Scientist: A lone tryptophan sits among the helices of the site on our target, an XRE family transcriptional regulator from Pseudomonadota. The binder is an antibody Fv, numbered sequentially along each chain.

The target is MGTRIRDKHKEWIKKPAYRQAYEALAPEFEIASAVIEARMRAGLSQAALARKIGTKQPAIARIEGGKLPSTATLQRIAKATGSKLRIRLEAAEAER

The starting design is VH: QVQLVQSGAEVKKPGASVKVSCKASGYSFTFYLINWVRQAPGQGLEWIGVIYQLFGLTWLDQKFKDRVTITVDKSTSTAYMELSSLRSEDTAVYYCARGNIFAAYMAYWGQGTLVTVSS VL: EIVLTQSPATLSLSPGERATLSCRASESLYDKYRNYLNWFQQKPGQPPKLLIHAAKILQSGVPSRFSGSGSGTDFTLTISSLEPEDFAVYFCQQQYEVPLTFGGGTKVEIK

Here is the predicted structure of the unmutated complex.
């Protein structure tokens, strides 16, 4: 039976070392995933998205590879891809 | 710029093992996978498996599970694929290819490593 | 595992002609706005070159004469007007589930 890479993440998150590193990088994971999804949903190459927001393809590639962009850049990406940007800071547990 | 540079061609006897290297450069390893794909002479492409570079976590096609080991050396940014108990049908060009864990398409490929298995 | 069937096996055409290459998947590759189907070009002695991902998104640097279409199980690569450098083998590849699989290829050759 085949499985998707996304489902493998669910398996790997059960490993303590993977989970700890994932939690330390969660904003990077979520933003990279969201940017990739928005770009691909809009039918854009990295270069095409870069042109629409006034940058070069390597800048998009770095964001998709885990570099955190500014909120201004995220808003430009949202506009260029027909997406809506929503950000929340949720209450953490006592030890967070 | 992203580069994947593989080790040179190998000639092996049946029953031996081969270890092919793939040195990656020009990118951060945070969300990238290295895939291994082979192509026998005149044949199509066959996926072997993948390694998540940051964690060294692997996923193999079940047909290779007992013969293939995929590893990464983070200090040198080099991935390795070792295939044991070689048979003549393992003669192929072996490629490494980089994919992002979210997008998953293989946009960057190594040059290939010919492994010839002959008695 | 998902089987990809490409047709025709060989397509003999002249420069300037339109090429239409088919790929059929044994199960749907569609999920959440995305078809997990890619197209590659391969010339002798070279690694595969990614042309199209997500069925229809052209890779950066790929000429606009290449286009992809289809959804679910049936996909098409179209080359609107063949150039001399387009005579090569073309593979479809699914990224929907592991193990990743490739079609058998379509060789586009000069008539």
């Amino acid at each position: 039976m085949g499985t998707r890479i996304r489902d493998k993440h669910k398996e790997w998150i059960k490993k303590p070392a993977y989970r700890q590193a994932y939690e330390a990088l969660a904003p990077e994971f979520e933003i990279a995933s969201a940017v990739i999804e928005a770009r691909m949903r809009a039918g854009l190459s990295q270069a095409a998205l870069a042109r629409k927001i006034g940058t070069k393809q390597p800048a998009i590639a770095r964001i998709e590879g885990g570099k955190l962009p500014s909120t201004a850049t995220l808003q430009r990406i949202a506009k260029a891809t027909g997406s809506k940007l929503r950000i929340r800071l949720e209450a953490a547990e006592a030890e967070r | 710029q992203v580069q994947l540079v593989q080790s040179g061609a190998e000639v092996k006897k049946p029953g031996a093992s081969v270890k092919v290297s793939c040195k990656a450069s020009g990118y951060s390893f945070t969300f990238y996978l290295i895939n291994w794909v082979r192509q026998a002479p005149g044949q199509g492409l066959e996926w072997i498996g993948v390694i998540y570079q940051l964690f060294g976590l692997t996923w193999l096609d079940q047909k290779f599970k007992d013969r293939v080991t995929i590893t990464v050396d983070k200090s040198t940014s080099t991935a390795y694929m070792e295939l044991s108990s070689l048979r003549s049908e393992d003669t192929a060009v072996y490629y490494c290819a980089r994919g992002n864990i979210f997008a998953a398409y293989m946009a960057y490929w190594g040059q290939g490593t010919l492994v010839t298995v002959s008695s | 595992e998902i089987v990809l069937t490409q047709s025709p096996a060989t397509l003999s055409l002249s420069p300037g002609e339109r090429a239409t290459l088919s790929c059929r998947a044994s199960e749907s590759l569609y999920d959440k706005y995305r078809n997990y189907l890619n197209w590659f070009q391969q010339k002798p002695g070279q690694p595969p070159k990614l042309l199209i991902h997500a069925a229809k998104i052209l890779q950066s640097g790929v000429p606009s004469r290449f286009s992809g279409s289809g959804s679910g199980t049936d996909f098409t690569l179209t080359i609107s007007s063949l150039e001399p450098e387009d005579f090569a083998v073309y593979f479809c590849q699914q990224q929907y589930e592991v193990p990743l699989t490739f079609g058998g290829g379509t060789k586009v050759e000069i008539k």

What kind of evidence do we have?

Colleague: Every structure is a computed model of the complex, and every outcome is a prediction from it, not a measurement. Each mutant is compared with the parent, the best design so far.

Scientist: What does VH F29S, in CDR-H1, do?

Colleague: It ranks better and becomes the parent. The phenylalanine has no steady contact, whereas serine hydrogen-bonds to the backbone of target G65. VH T30 gains a backbone hydrogen bond there too, VH Y27 meets target R62, and VL Y36 bonds to target R6. A smaller residue may let the loop settle closer.

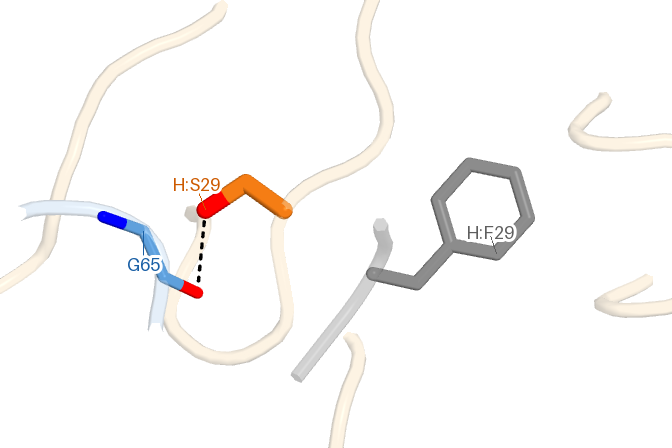
VH F29S beside target G65, with the old binder laid onto the new pose, the old side chain gray, the new orange and the target blue. Throughout, dashed lines are the polar contacts of just the one model drawn; the discussion ignores those that don't recur across predictions.

Scientist: And VH L57W, in CDR-H2?

Colleague: That ranks far worse. Leucine rests against target W12, and tryptophan also reaches target K15, but the pose shifts and the new contacts of VH Y27 and T30 disappear. The extra bulk seems to cost the fit elsewhere.

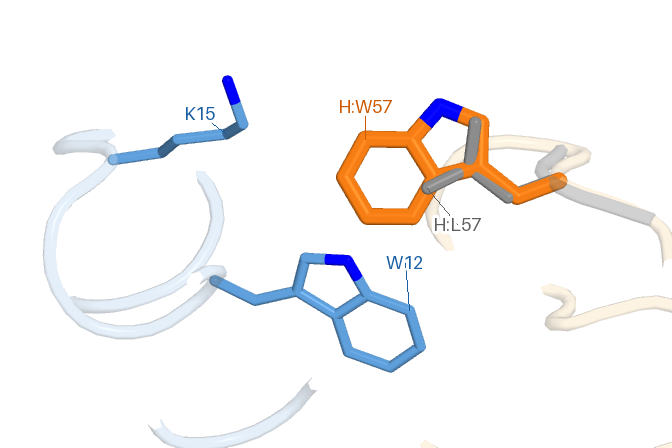
VH L57W with target W12 and K15, the old binder laid onto the new pose.

Scientist: What about VH L57V with VL A54I, in CDR-L2?

Colleague: The pair is less likely to bind, by the model. Valine only grazes target W12, and isoleucine loses alanine's faint touch on target M40. Leucine may be the size that suits VH 57, though either mutation could be responsible here.

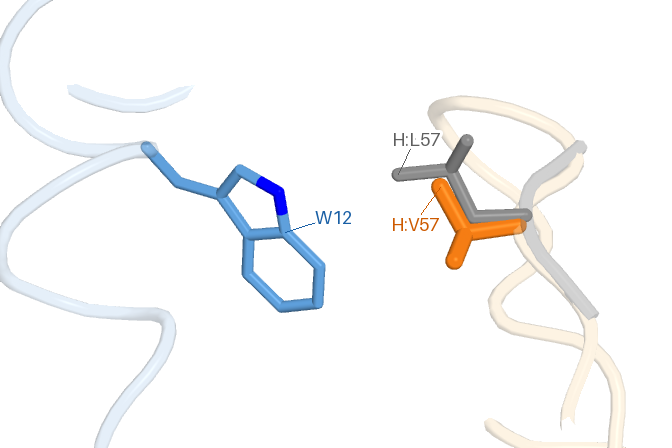
VH L57V with target W12, the old binder laid onto the new pose.

Scientist: How do VH Y27E and F31Q fare together?

Colleague: Far worse in rank. In the parent's CDR-H1, Y27 lies against target R62, while F31 nestles among target E28, F29, A32, G65 and G66. With both rings gone, the model cannot place the binder reliably, and the two effects cannot be separated.

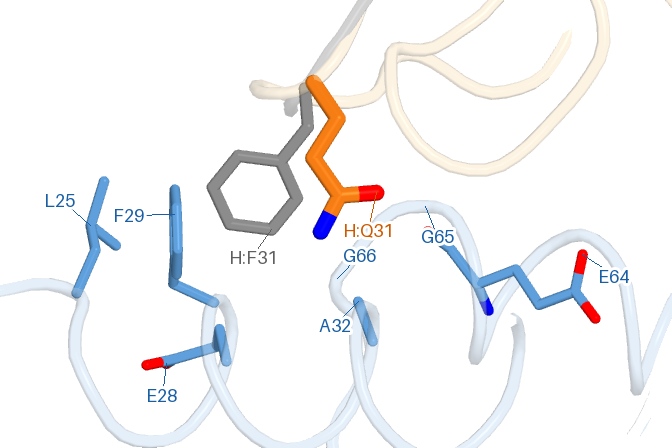
VH F31Q laid onto the parent's pose, near target E28, F29, A32, G65 and G66.

Scientist: And VH F31E alone?

Colleague: It ranks far worse, with no dependable pose. The mutation would put a carboxylate into a largely nonpolar patch beside target E28, so lost packing and charge repulsion are both plausible causes.

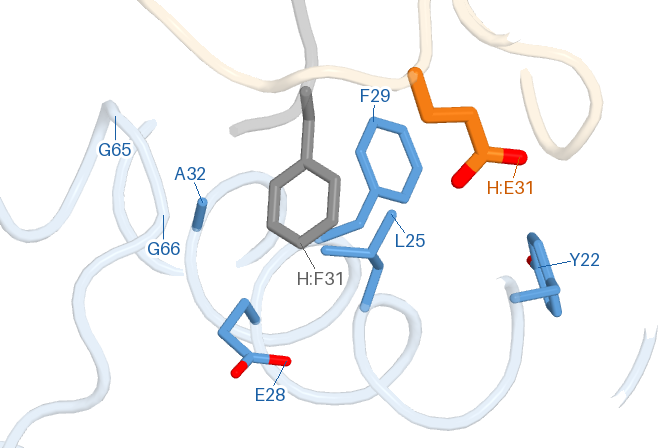
VH F31E among target L25, E28, F29, A32, G65 and G66.

Scientist: What happens with VH L33F, in the same loop?

Colleague: Binding becomes far less likely, by the model. Both side chains contact target I5. Elsewhere, VL Y96 gains a hydrogen bond to target R4 and VL V98 loses its packing against target T3. These small changes don't explain so large a drop.

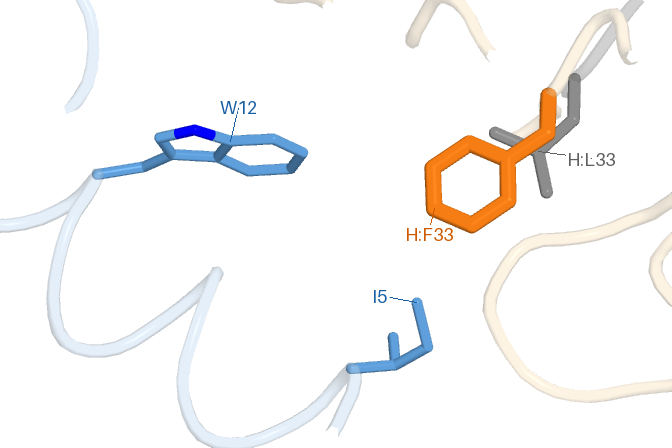
VH L33F with target I5 and W12.

Scientist: How about VH F55N, in CDR-H2?

Colleague: This mutant ranks far worse. Phenylalanine covers target Y18 and A21, while asparagine merely brushes target W12 and Y18. The pose shifts, giving VH Y52 and L54 new contacts with target Y18 but costing VH T30 and F31 some of theirs. A polar amide probably suits this surface poorly.

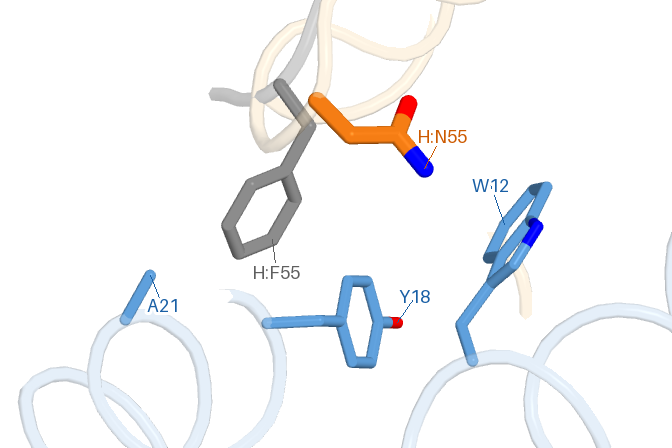
VH F55N with target W12, Y18 and A21.

Scientist: What does VL R34D do in CDR-L1?

Colleague: It ranks worse. Arginine forms a salt bridge with target E37 and lies along target M40. Aspartate only skims target R6 and M40, presumably being too short to pack and unwelcome near the glutamate.

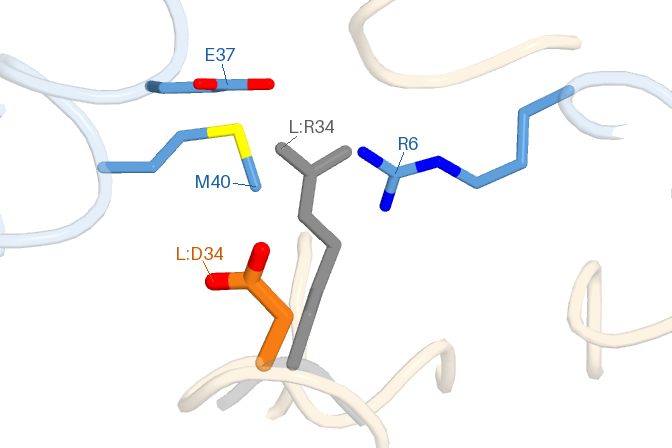
VL R34D with target R6, E37 and M40.

Scientist: And VH L54N, in CDR-H2?

Colleague: By the model, it is far less likely to bind. Leucine meets target L25, and the asparagine mutant has no reliable pose. That suggests the hydrophobic pairing matters.

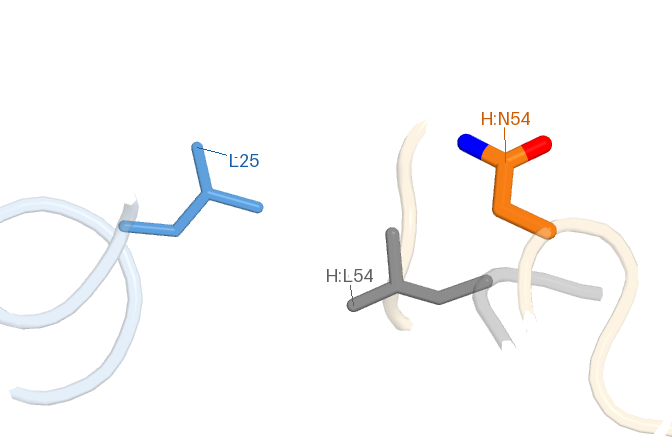
VH L54N laid onto the parent's pose, beside target L25.

Scientist: What comes of VH Y105A, in CDR-H3?

Colleague: A worse rank. The parent's tyrosine leans on target I5, whereas alanine makes no lasting contact, and VL V98 loses touch with that isoleucine too. New contacts with target W12 and R4 apparently don't compensate.

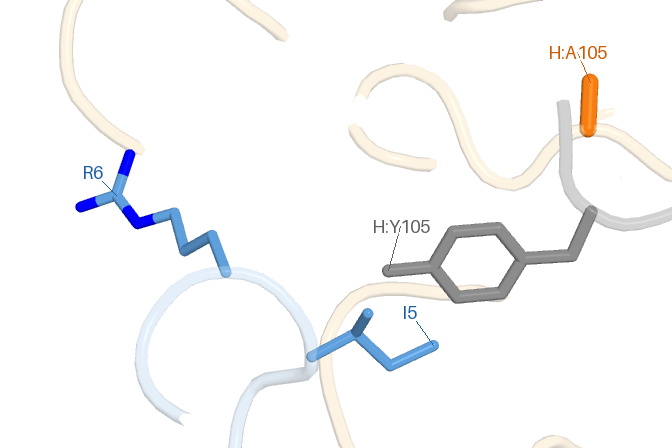
VH Y105A with target I5 and R6.

Scientist: And VL V98D, in CDR-L3?

Colleague: It ranks about the same, so the parent stays. Valine's packing against target T3 and I5 goes, but the backbone hydrogen bond with T3 survives. That bond needs no particular side chain, which may explain the tolerance.

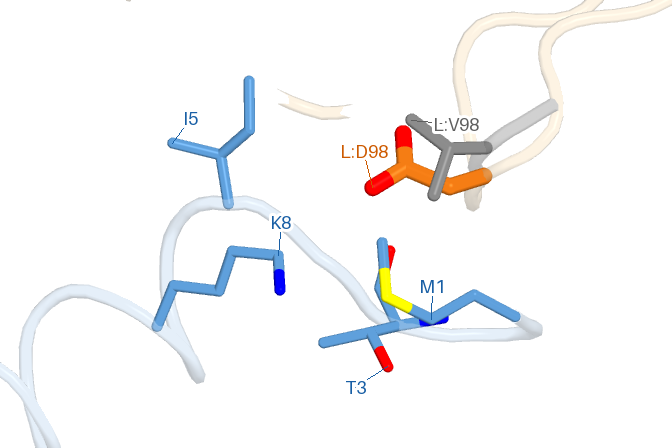
VL V98D with target M1, T3, I5 and K8.

Scientist: How about VH F55V?

Colleague: This mutant ranks better and is carried forward with VH F29S. Valine keeps the contact with target Y18 but gives up A21. VH F31 gains target L25, while VL Y36 loses its bond to target R6. Given the asparagine result, VH 55 seems to need nonpolar character more than a ring.

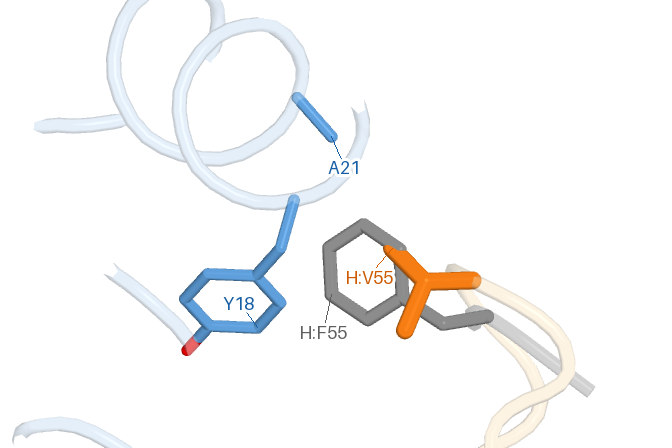
VH F55V with target Y18 and A21.

Scientist: What about VH S29Y with VH F31Y?

Colleague: Together they rank far worse, leaving the pose uncertain. In this parent, the serine lightly touches target G65, and the phenylalanine sits among target L25, E28, F29, A32 and G66. Renewed bulk at VH 29 or a buried hydroxyl at VH 31 could be responsible.

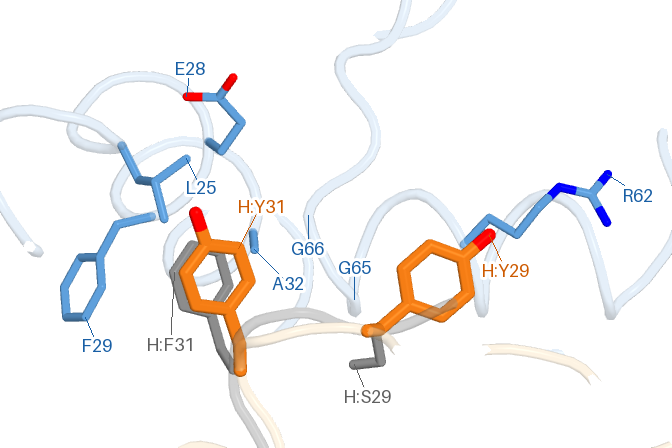
VH S29Y and F31Y laid onto the parent's pose, near target L25, F29, A32, R62 and G65.

Scientist: And VH F31R?

Colleague: It is far less likely to bind, by the model, and no trustworthy pose emerges. Arginine might have paired with target E28, yet both charges fare badly here. The patch around target F29 and A32 appears to want a nonpolar ring.

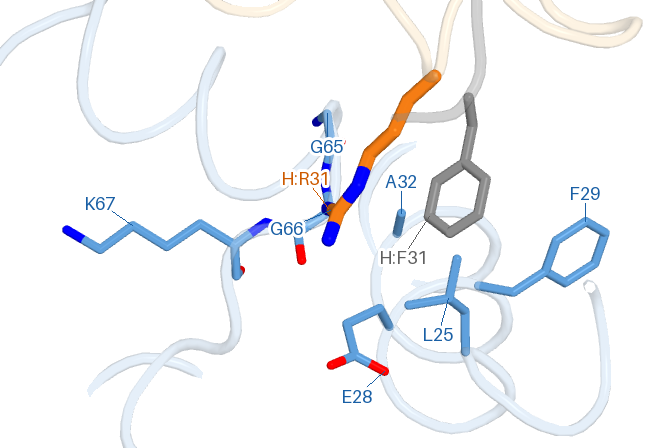
VH F31R laid onto the parent's pose, near target L25, E28, F29, A32 and K67.

Scientist: How do VL R34F and V98N fare together?

Colleague: They rank better, and both join the parent. Phenylalanine trades the salt bridge for packing across target E37, M40 and R41. Asparagine keeps valine's backbone bond to target T3 and its contact with I5, and also fits against T3. VH I101 gains target I5, though some other VH contacts go and VL D31 nears the like-charged target D7. Neither mutation can take the credit alone.

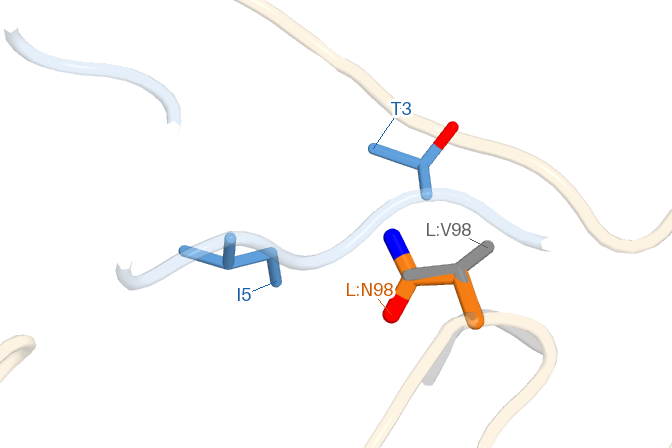
VL V98N with target T3 and I5.

Scientist: What about VH V50F, in CDR-H2, with VL F34R?

Colleague: That combination ranks worse. VH 50 goes from grazing target I5 to pressing on target W12, while VH W59 loses that tryptophan and VH I101 loses target I5. Arginine restores the salt bridge to target E37 and keeps M40, but misses R41. Crowding around target W12 or losing the VL ring could each explain it.

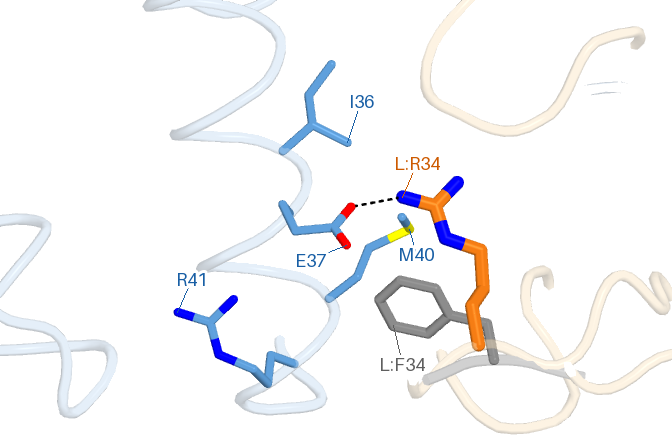
VL F34R with target I36, E37, M40 and R41.

Scientist: Which design comes out best?

Colleague: The one carrying VH F29S and F55V with VL R34F and V98N. It ranks far better than the start, and its interface is predicted with confidence.

Its sequence is VH: QVQLVQSGAEVKKPGASVKVSCKASGYSSTFYLINWVRQAPGQGLEWIGVIYQLVGLTWLDQKFKDRVTITVDKSTSTAYMELSSLRSEDTAVYYCARGNIFAAYMAYWGQGTLVTVSS VL: EIVLTQSPATLSLSPGERATLSCRASESLYDKYFNYLNWFQQKPGQPPKLLIHAAKILQSGVPSRFSGSGSGTDFTLTISSLEPEDFAVYFCQQQYENPLTFGGGTKVEIK

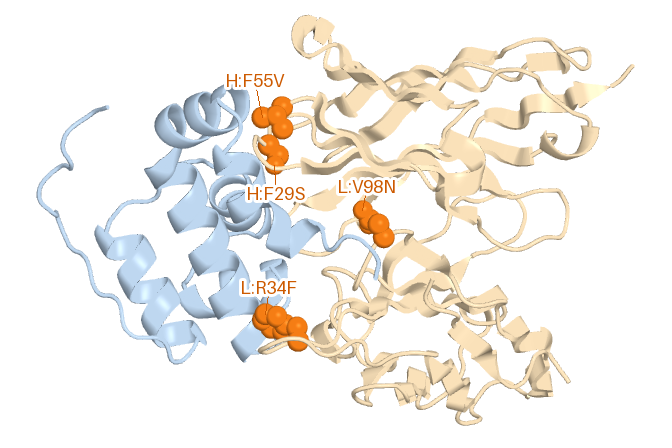
The whole final complex, with the target pale blue, the binder pale orange and side chains that differ from the start as orange spheres.

Scientist: So what does this target want from a binder?

Colleague: The predictions favor nonpolar side chains of well-matched size. That means phenylalanine at VH 31 against target F29 and A32, leucines at VH 33, 54 and 57 against target I5, L25 and W12 respectively, valine at VH 55 against target Y18, and tyrosine at VH 105 against target I5. They also favor a small serine at VH 29, with neighboring T30 bonding to the backbone of target G65.

In VL, they favor phenylalanine at 34, over target M40, in combination with asparagine at 98, a tolerant position whose backbone bonds to target T3. They disfavor charge at VH 31, asparagine at VH 54 or 55, bulky rings at VH 33 or 57, trimming VH 105 to alanine, and aspartate at VL 34.